# Redesigning a minibinder against ribonuclease VapC

Our target was ribonuclease VapC from Actinomycetes: MIVWDTGPLIAAADSDDEHHARSVALMRRTPRPLLVPYPVLTEVCFMLEREKGTRAEAAFLRSISTGQISLIPLARQDLDRMVELVEKYSDFPLGAVDASVLAITERLDADAIATLDRRHFSVVRLTKPVALLP

We started from this minibinder: SLLDDDDGDFDFIFNLFQNPEAFEQYERKMEEIRESAKALGMTEQEYRKLRRKVRHKRAELKQKYYDKYGESPKAEALAKKELEKEIKKML

Folding the sequences together gives this model.
Amino acid sequence: MIVWDTGPLIAAADSDDEHHARSVALMRRTPRPLLVPYPVLTEVCFMLEREKGTRAEAAFLRSISTGQISLIPLARQDLDRMVELVEKYSDFPLGAVDASVLAITERLDADAIATLDRRHFSVVRLTKPVALLP
Amino acid sequence: SLLDDDDGDFDFIFNLFQNPEAFEQYERKMEEIRESAKALGMTEQEYRKLRRKVRHKRAELKQKYYDKYGESPKAEALAKKELEKEIKKML
Repeated sequence: MIVWDTGPLIAAADSDDEHHARSVALMRRTPRPLLVPYPVLTEVCFMLEREKGTRAEAAFLRSISTGQISLIPLARQDLDRMVELVEKYSDFPLGAVDASVLAITERLDADAIATLDRRHFSVVRLTKPVALLP
Repeated sequence: SLLDDDDGDFDFIFNLFQNPEAFEQYERKMEEIRESAKALGMTEQEYRKLRRKVRHKRAELKQKYYDKYGESPKAEALAKKELEKEIKKML
């Protein structure tokens, strides 16, 4: 089970991105649906619209409506956990979107996080070890 | 070409594995990028960086001329003409 952060989704959507090939390769080998936290949805949409335009944003939204991506809503316990994480790692700082990925990863007992931000995700201590992909 | 707006060609990337034709189109686009980089004597990385610059400049010029003339064939022609000039400076 893999929980998806923003970085690989943006990189996969932009052939000019430095990490495009490795993000597409990860996406290709990952069983469907891709698991995406709701806060990640908002961040991807914002960045895609700014960088690639409305058509790219719409294509991403269509991947959700067609079942290629499953949105994972925040539960109340995820928000409580996010408070703990952002306070503990305020020096990075750990952002709310990253904290939501971590909280959902713990709640779902996921094996890995899909992210390009290895610096922040490798430092945060979770209840169990989680692999960082790609 | 760098002058042409090809952003629409990648809208299907998130549907890549839902449709075998989408994956074939993706592979053709990647090969086209490699061929274009070679034709310009650039690495793929250099060419991708150039494509990003051109994409941002195209959006900038489009907004500029649409603000002046409205969304019209005249505004599009003027934006394209200035973009061609700007691309020559980048090369």

All structures and outcomes here were computed predictions, not measurements.

## Step 1: D7S and F12W

The first step paired D7S with F12W in the binder, and the variant ranked about level with the start. In a binder loop, D7 had formed a salt bridge with target K52, and serine held the same partner through a backbone hydrogen bond. Neither ring at position 12 made steady contact. The start remained our reference, meaning the best design so far.

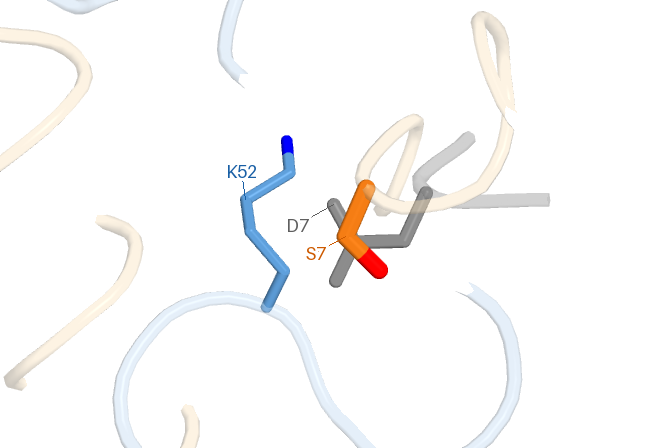
D7S beside target K52, with the old side chain in gray, the new one in orange and target residues in blue. The close-ups each come from a single predicted structure, whose polar contacts are dashed; the text goes by what most predictions agree on, which may be fewer bonds.

## Step 2: I13P and M30Q

Next came I13P in helix 1 and M30Q in helix 2, which together ranked far higher. I13 had rested against target A12 and A13, whereas proline met A12 and M27. Position 30 only grazed the target either way.

Notice that the whole pose shifted. Binder F12 now settled against target A13, M27 and A59, while binder F14 left target A13 and F60, and binder D11 left target R55. Seating another ring on nonpolar surface may explain the gain, though we could not credit either replacement alone. This became the reference.

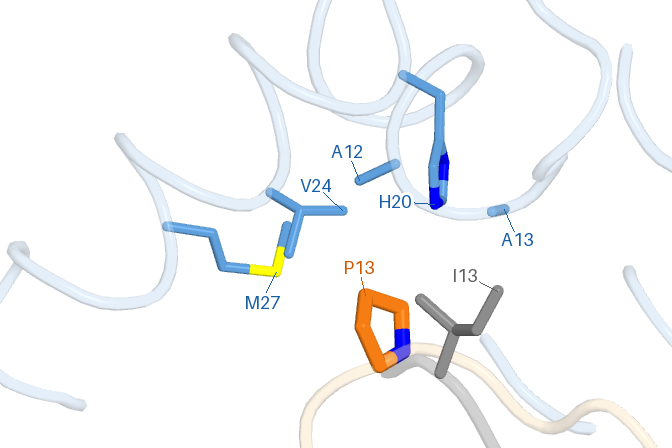
I13P with target A12, A13, H20, V24 and M27.

## Step 3: D11K and F12P

Two loop replacements, D11K and F12P, ranked far lower, and the binder could no longer be placed reliably. D11 had lacked a steady partner, but F12 had nestled among target L9, A13, M27, A59 and F60. Losing that ring was a plausible cause, although the charge reversal may have contributed. We kept the reference.

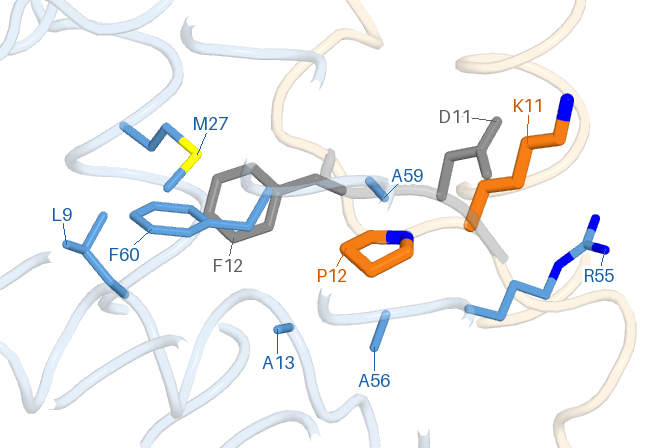
F12P and D11K with target L9, A13, M27, R55, A59 and F60.

## Step 4: F17Y

F17Y, in helix 1, came out behind in the prediction. Phenylalanine had lain against target V24, M27 and R28. Tyrosine reached R32 and hydrogen-bonded to the R28 backbone, but gave up M27, and binder F12 also lost target A59. The new hydrogen bond apparently did not repay the lost nonpolar packing, so F17 stayed.

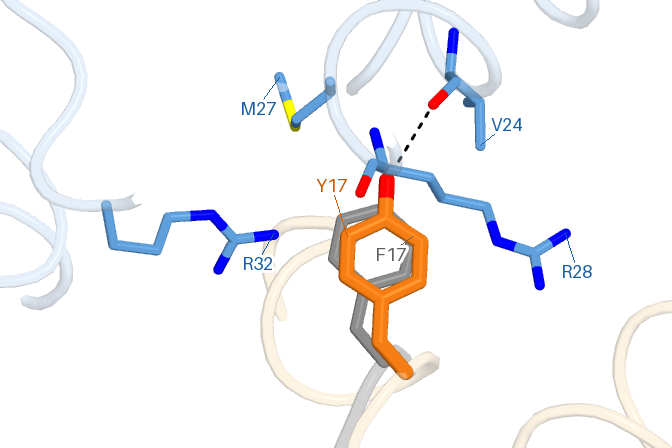
F17Y among target V24, M27, R28 and R32.

## Step 5: R52E

Reversing a charge in helix 3 with R52E made the design rank far worse. Binder R52 had leaned on target D16, and with glutamate no dependable pose emerged. Consider the target's neighboring residues: D14, D17 and E51 are also acidic, so another carboxylate was probably repelled. The reference stood.

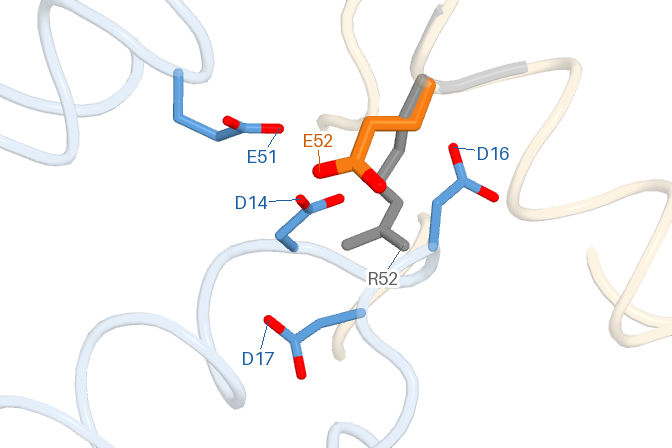
R52E laid onto the earlier pose, with target D14, D16, D17 and E51.

## Step 6: Q30F

Q30F, in helix 2, underperformed by a wide margin in silico and was dropped. Glutamine had only brushed target S15, yet the variant had no reliable placement. So faint a contact did not explain the result; perhaps a rigid ring could not fit where flexible methionine and glutamine had.

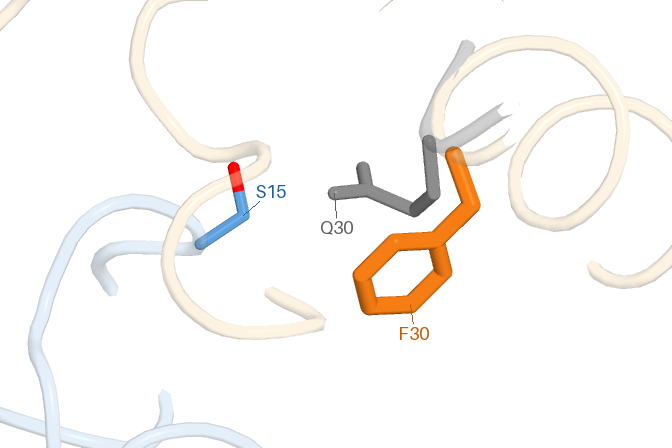
Q30F laid onto the earlier pose, beside target S15.

## Step 7: F10E and F14Y

With F10E in the loop and F14Y in helix 1, the design ranked far lower. F10 had touched target A13, and F14 had been surrounded by target M27, R32, L34, S63, Q68 and I69. The variant's pose was uncertain. Both replacements added polarity at packing positions, where shedding water can be costly, so either could have been responsible. Neither was kept.

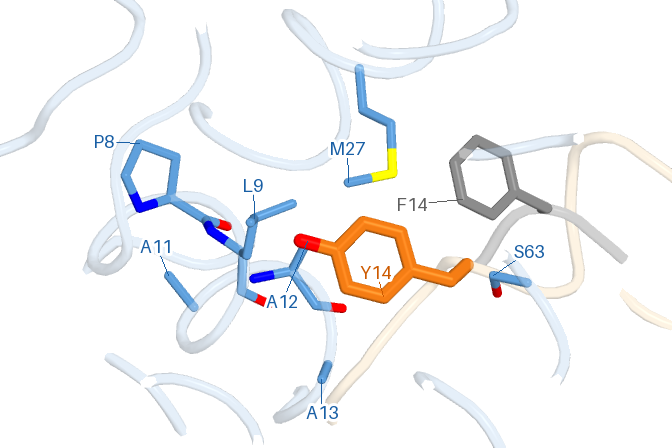
F14Y laid onto the earlier pose, with target L9, A12, A13, M27 and S63.

## Step 8: F14H and H56Y

F14H combined with H56Y came out far behind in the prediction. Histidine put a smaller, more polar ring into F14's site, while tyrosine replaced a helix 3 residue that had hydrogen-bonded to target E51. Either loss could have mattered, and there was no trustworthy pose to inspect. The reference was unchanged.

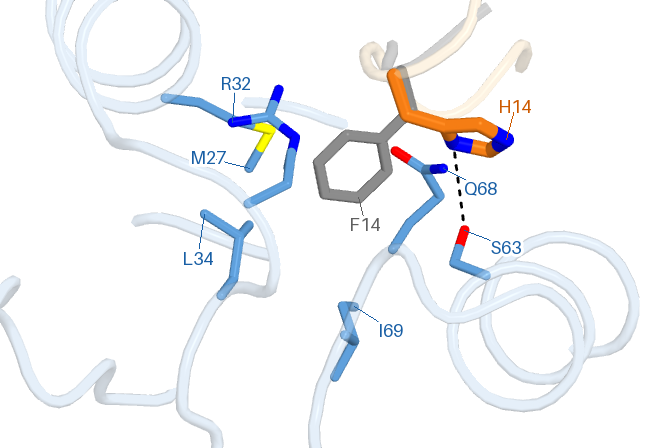
F14H with target M27, R32, L34, S63, Q68 and I69.

## Step 9: G8K and R52K

The pair G8K and R52K ranked better. In the loop, position 8 lost its backbone hydrogen bond to target R55 and found no steady substitute. In helix 3, where arginine had simply rested on target D16, lysine kept that contact, met E51 and formed salt bridges with D14 and D17. Binder Q45 also gained target E18 and H19, and binder D7 paired with target K52.

The shorter cation may have fitted the acidic patch more neatly, though this step did not isolate it. Both replacements entered the reference.

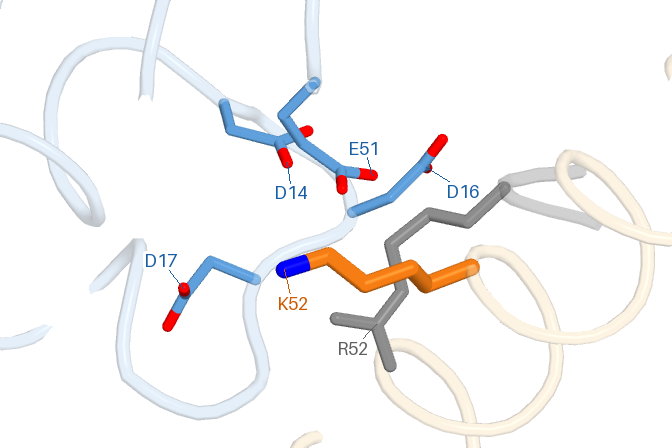
R52K facing target D14, D16, D17 and E51.

## Step 10: F17Y and H56R

F17Y returned alongside H56R, and the variant ranked far worse. Tyrosine retained only target R28, losing V24 and M27. R56 turned the hydrogen bond with target E51 into a salt bridge, but binder F23 and Q45 lost their contacts. As in step 4, the added polar interaction seemed unable to offset poorer packing. We carried neither forward.

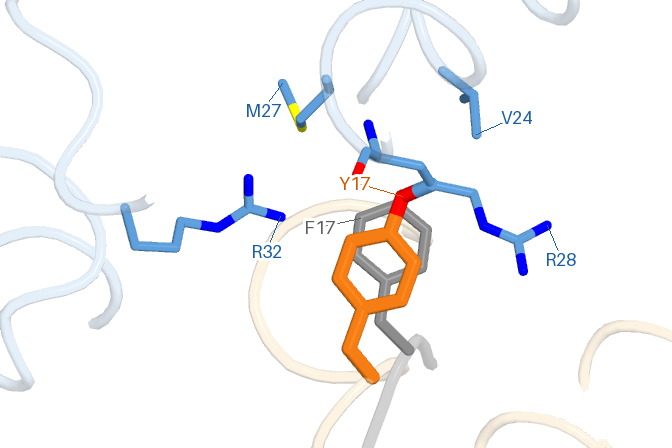
F17Y with target V24, M27, R28 and R32.

## Step 11: Q45E and K52R

Q45E and K52R, both in helix 3, ranked lower. Q45 had touched target E18 and hydrogen-bonded to H19; glutamate instead set a negative charge near E18. Arginine at 52 hydrogen-bonded to the target's D16 backbone but lost the salt bridges to D14 and D17. Repulsion and lost pairing could both have counted, and the reference held.

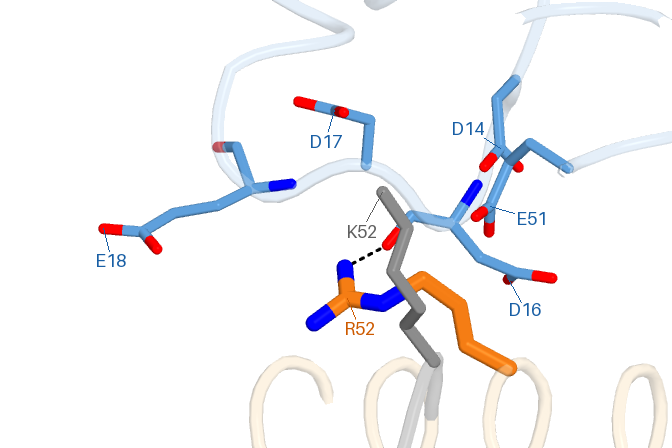
K52R with target D14, D16, D17, E18 and E51.

## Step 12: F12V and F14M

Exchanging two rings through F12V and F14M left the design far behind in the prediction. F12 had covered target A13, M27, A59 and F60, with F14 filling the adjoining site around target L34 and I69. Without them, the model found no convincing arrangement, suggesting that these smaller hydrophobic side chains could not fill the same space. Both phenylalanines stayed.

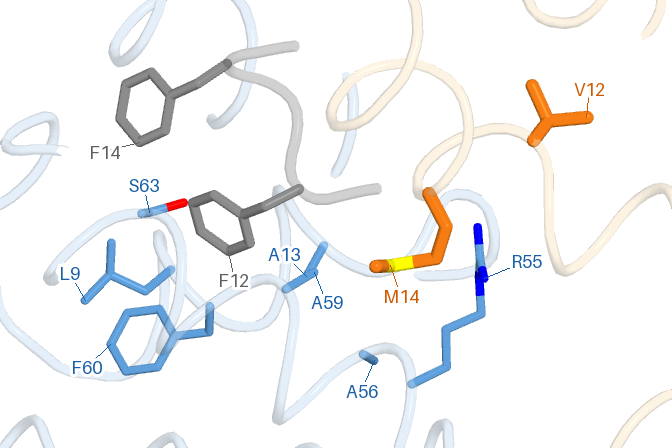
F14M and F12V laid onto the earlier pose, with target L9, A13, A59, F60 and S63.

## Step 13: D11V and F12L

D11V with F12L underperformed in silico. D11, which in this reference formed a salt bridge with target R55, gave way to a valine touching target A59. Leucine kept target A13 and F60 but missed M27 and A59. The lost charge pair, the reduced coverage or both could explain the drop, and the variant was set aside.

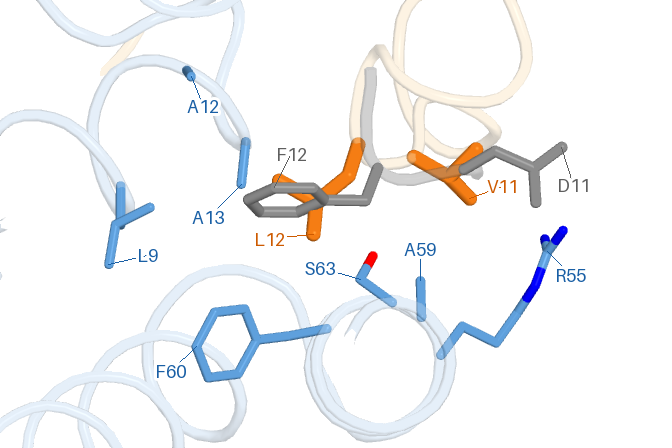
F12L and D11V with target L9, A13, R55, A59 and F60.

## Step 14: R55Q and K80Q

R55Q and K80Q together ranked far lower, with no reliable pose. Binder R55, in helix 3, had formed salt bridges with target D14, D16 and E51, despite lying near the target's positive K52. Binder K80, in helix 4, had no steady contact. That made neutralizing position 55 the likelier cause, though it was not tested alone. We retained the reference.

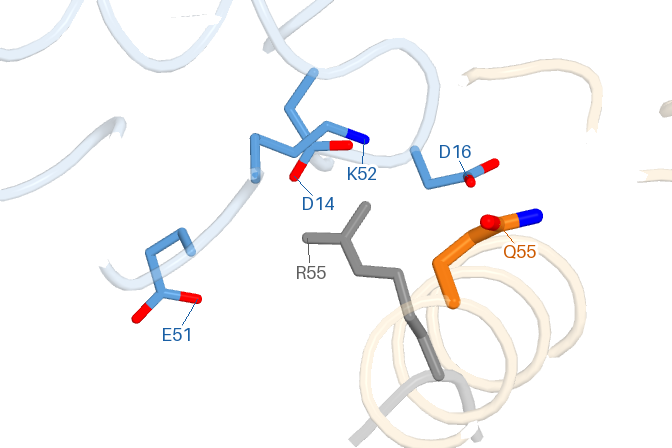
R55Q with target D14, D16, E51 and K52.

## Step 15: N15D

The single replacement N15D, in helix 1, came out ahead in the prediction. Asparagine had made no steady contact, and aspartate merely skimmed target A59. Meanwhile, binder Q45 lost its hydrogen bond to target H19, and binder H56 its packing against target E51. The contacts did not account for the improvement. D15 joined the reference.

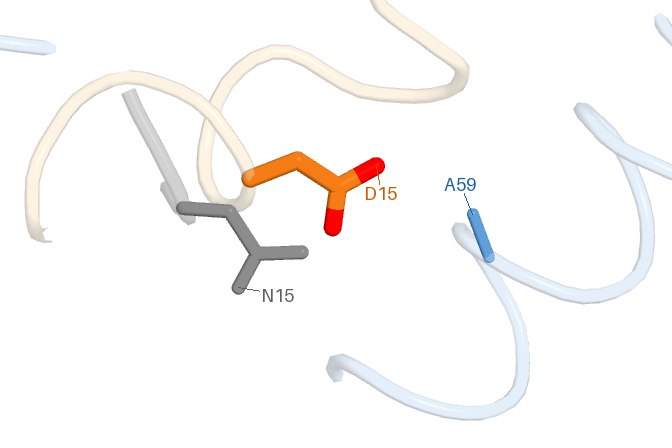
N15D near target A59.

## Step 16: D11Y

D11Y ranked worse. The loop aspartate had lain against target R55 and paired with its charge, whereas tyrosine hardly reached target R55 or A59. Here position 11 changed alone, which suggested that the salt bridge was useful in this pose and that bulk was no substitute. D11 remained.

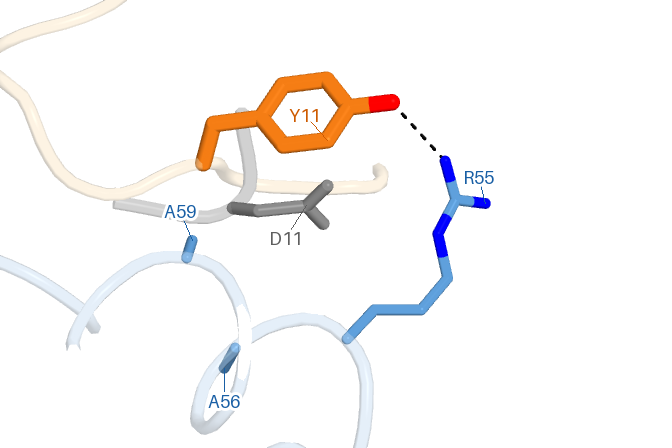
D11Y with target R55, A56 and A59.

## Step 17: D11M and K52V

D11M and K52V sharply underperformed the reference in silico. Methionine lost the pairing with target R55, and valine lost the salt bridges to target D14 and D17, scarcely meeting D16. Binder F10 gained target A56 and A59, but binder F23, Q45 and R48 all shed contacts. Removing complementary charges at two sites probably outweighed the new packing, and neither replacement was adopted.

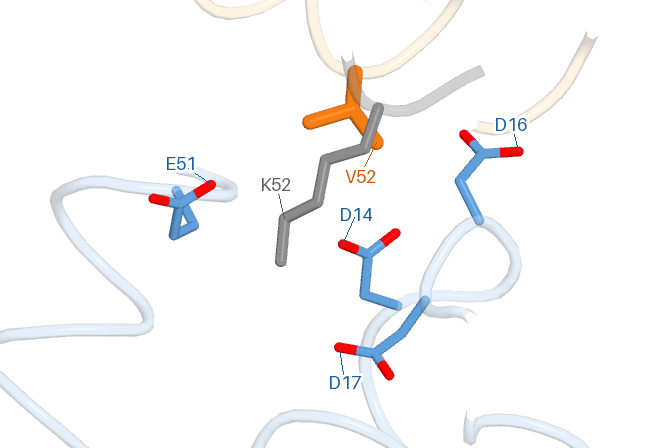
K52V with target D14, D16, D17 and E51.

## The design with G8K, I13P, N15D, M30Q and R52K

The best design overall came from step 15. It ranked far higher than the start, and its interface was predicted with confidence.

This was its sequence: SLLDDDDKDFDFPFDLFQNPEAFEQYERKQEEIRESAKALGMTEQEYRKLRKKVRHKRAELKQKYYDKYGESPKAEALAKKELEKEIKKML

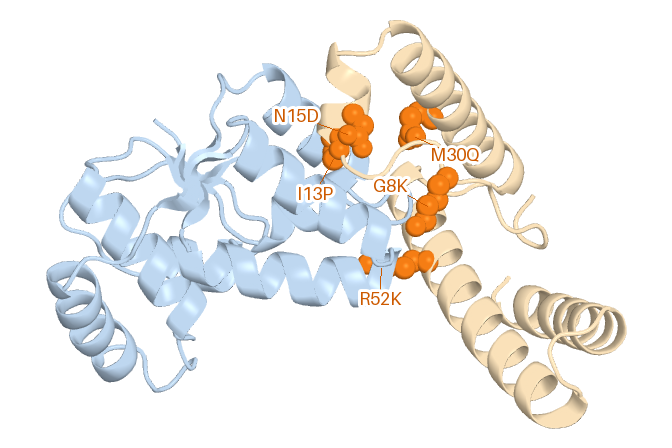
The whole final complex, with the target in pale blue, the binder in pale orange and side chains that differ from the start as orange spheres.

## What this target wanted from a binder

So what did the predictions favor? First, they favored phenylalanines on the target's largely nonpolar surface around M27. Binder F12 covered target A13, L48, A59 and F60, binder F14 reached target L34 and I69, and binder F17 lay on target V24 and R28. Binder F10 and P13 added packing beside them, and F12 became seated when P13 and Q30 arrived together.

Second, they favored positive side chains along helix 3, facing target D14, D16, D17 and E51. The preferred designs had lysine at binder position 52 and arginine at 55. Binder R48 and R51 also met this patch but were never varied. Back in the loop, aspartate at 11 complemented target R55, and nearby, aspartate at 15 was preferred for reasons that remained unclear.

As for what to avoid, single replacements argued against glutamate at binder position 52, tyrosine at 11 or 17, and phenylalanine at 30. Paired replacements argued, less decisively, against shrinking F12, making F14 smaller or more polar, placing an acid at 10 or 45, and neutralizing 52 or 55. Overall, the predictions favored keeping the aromatic packing and the matched charges together, and a new hydrogen bond or salt bridge did not make up for a poorly seated ring.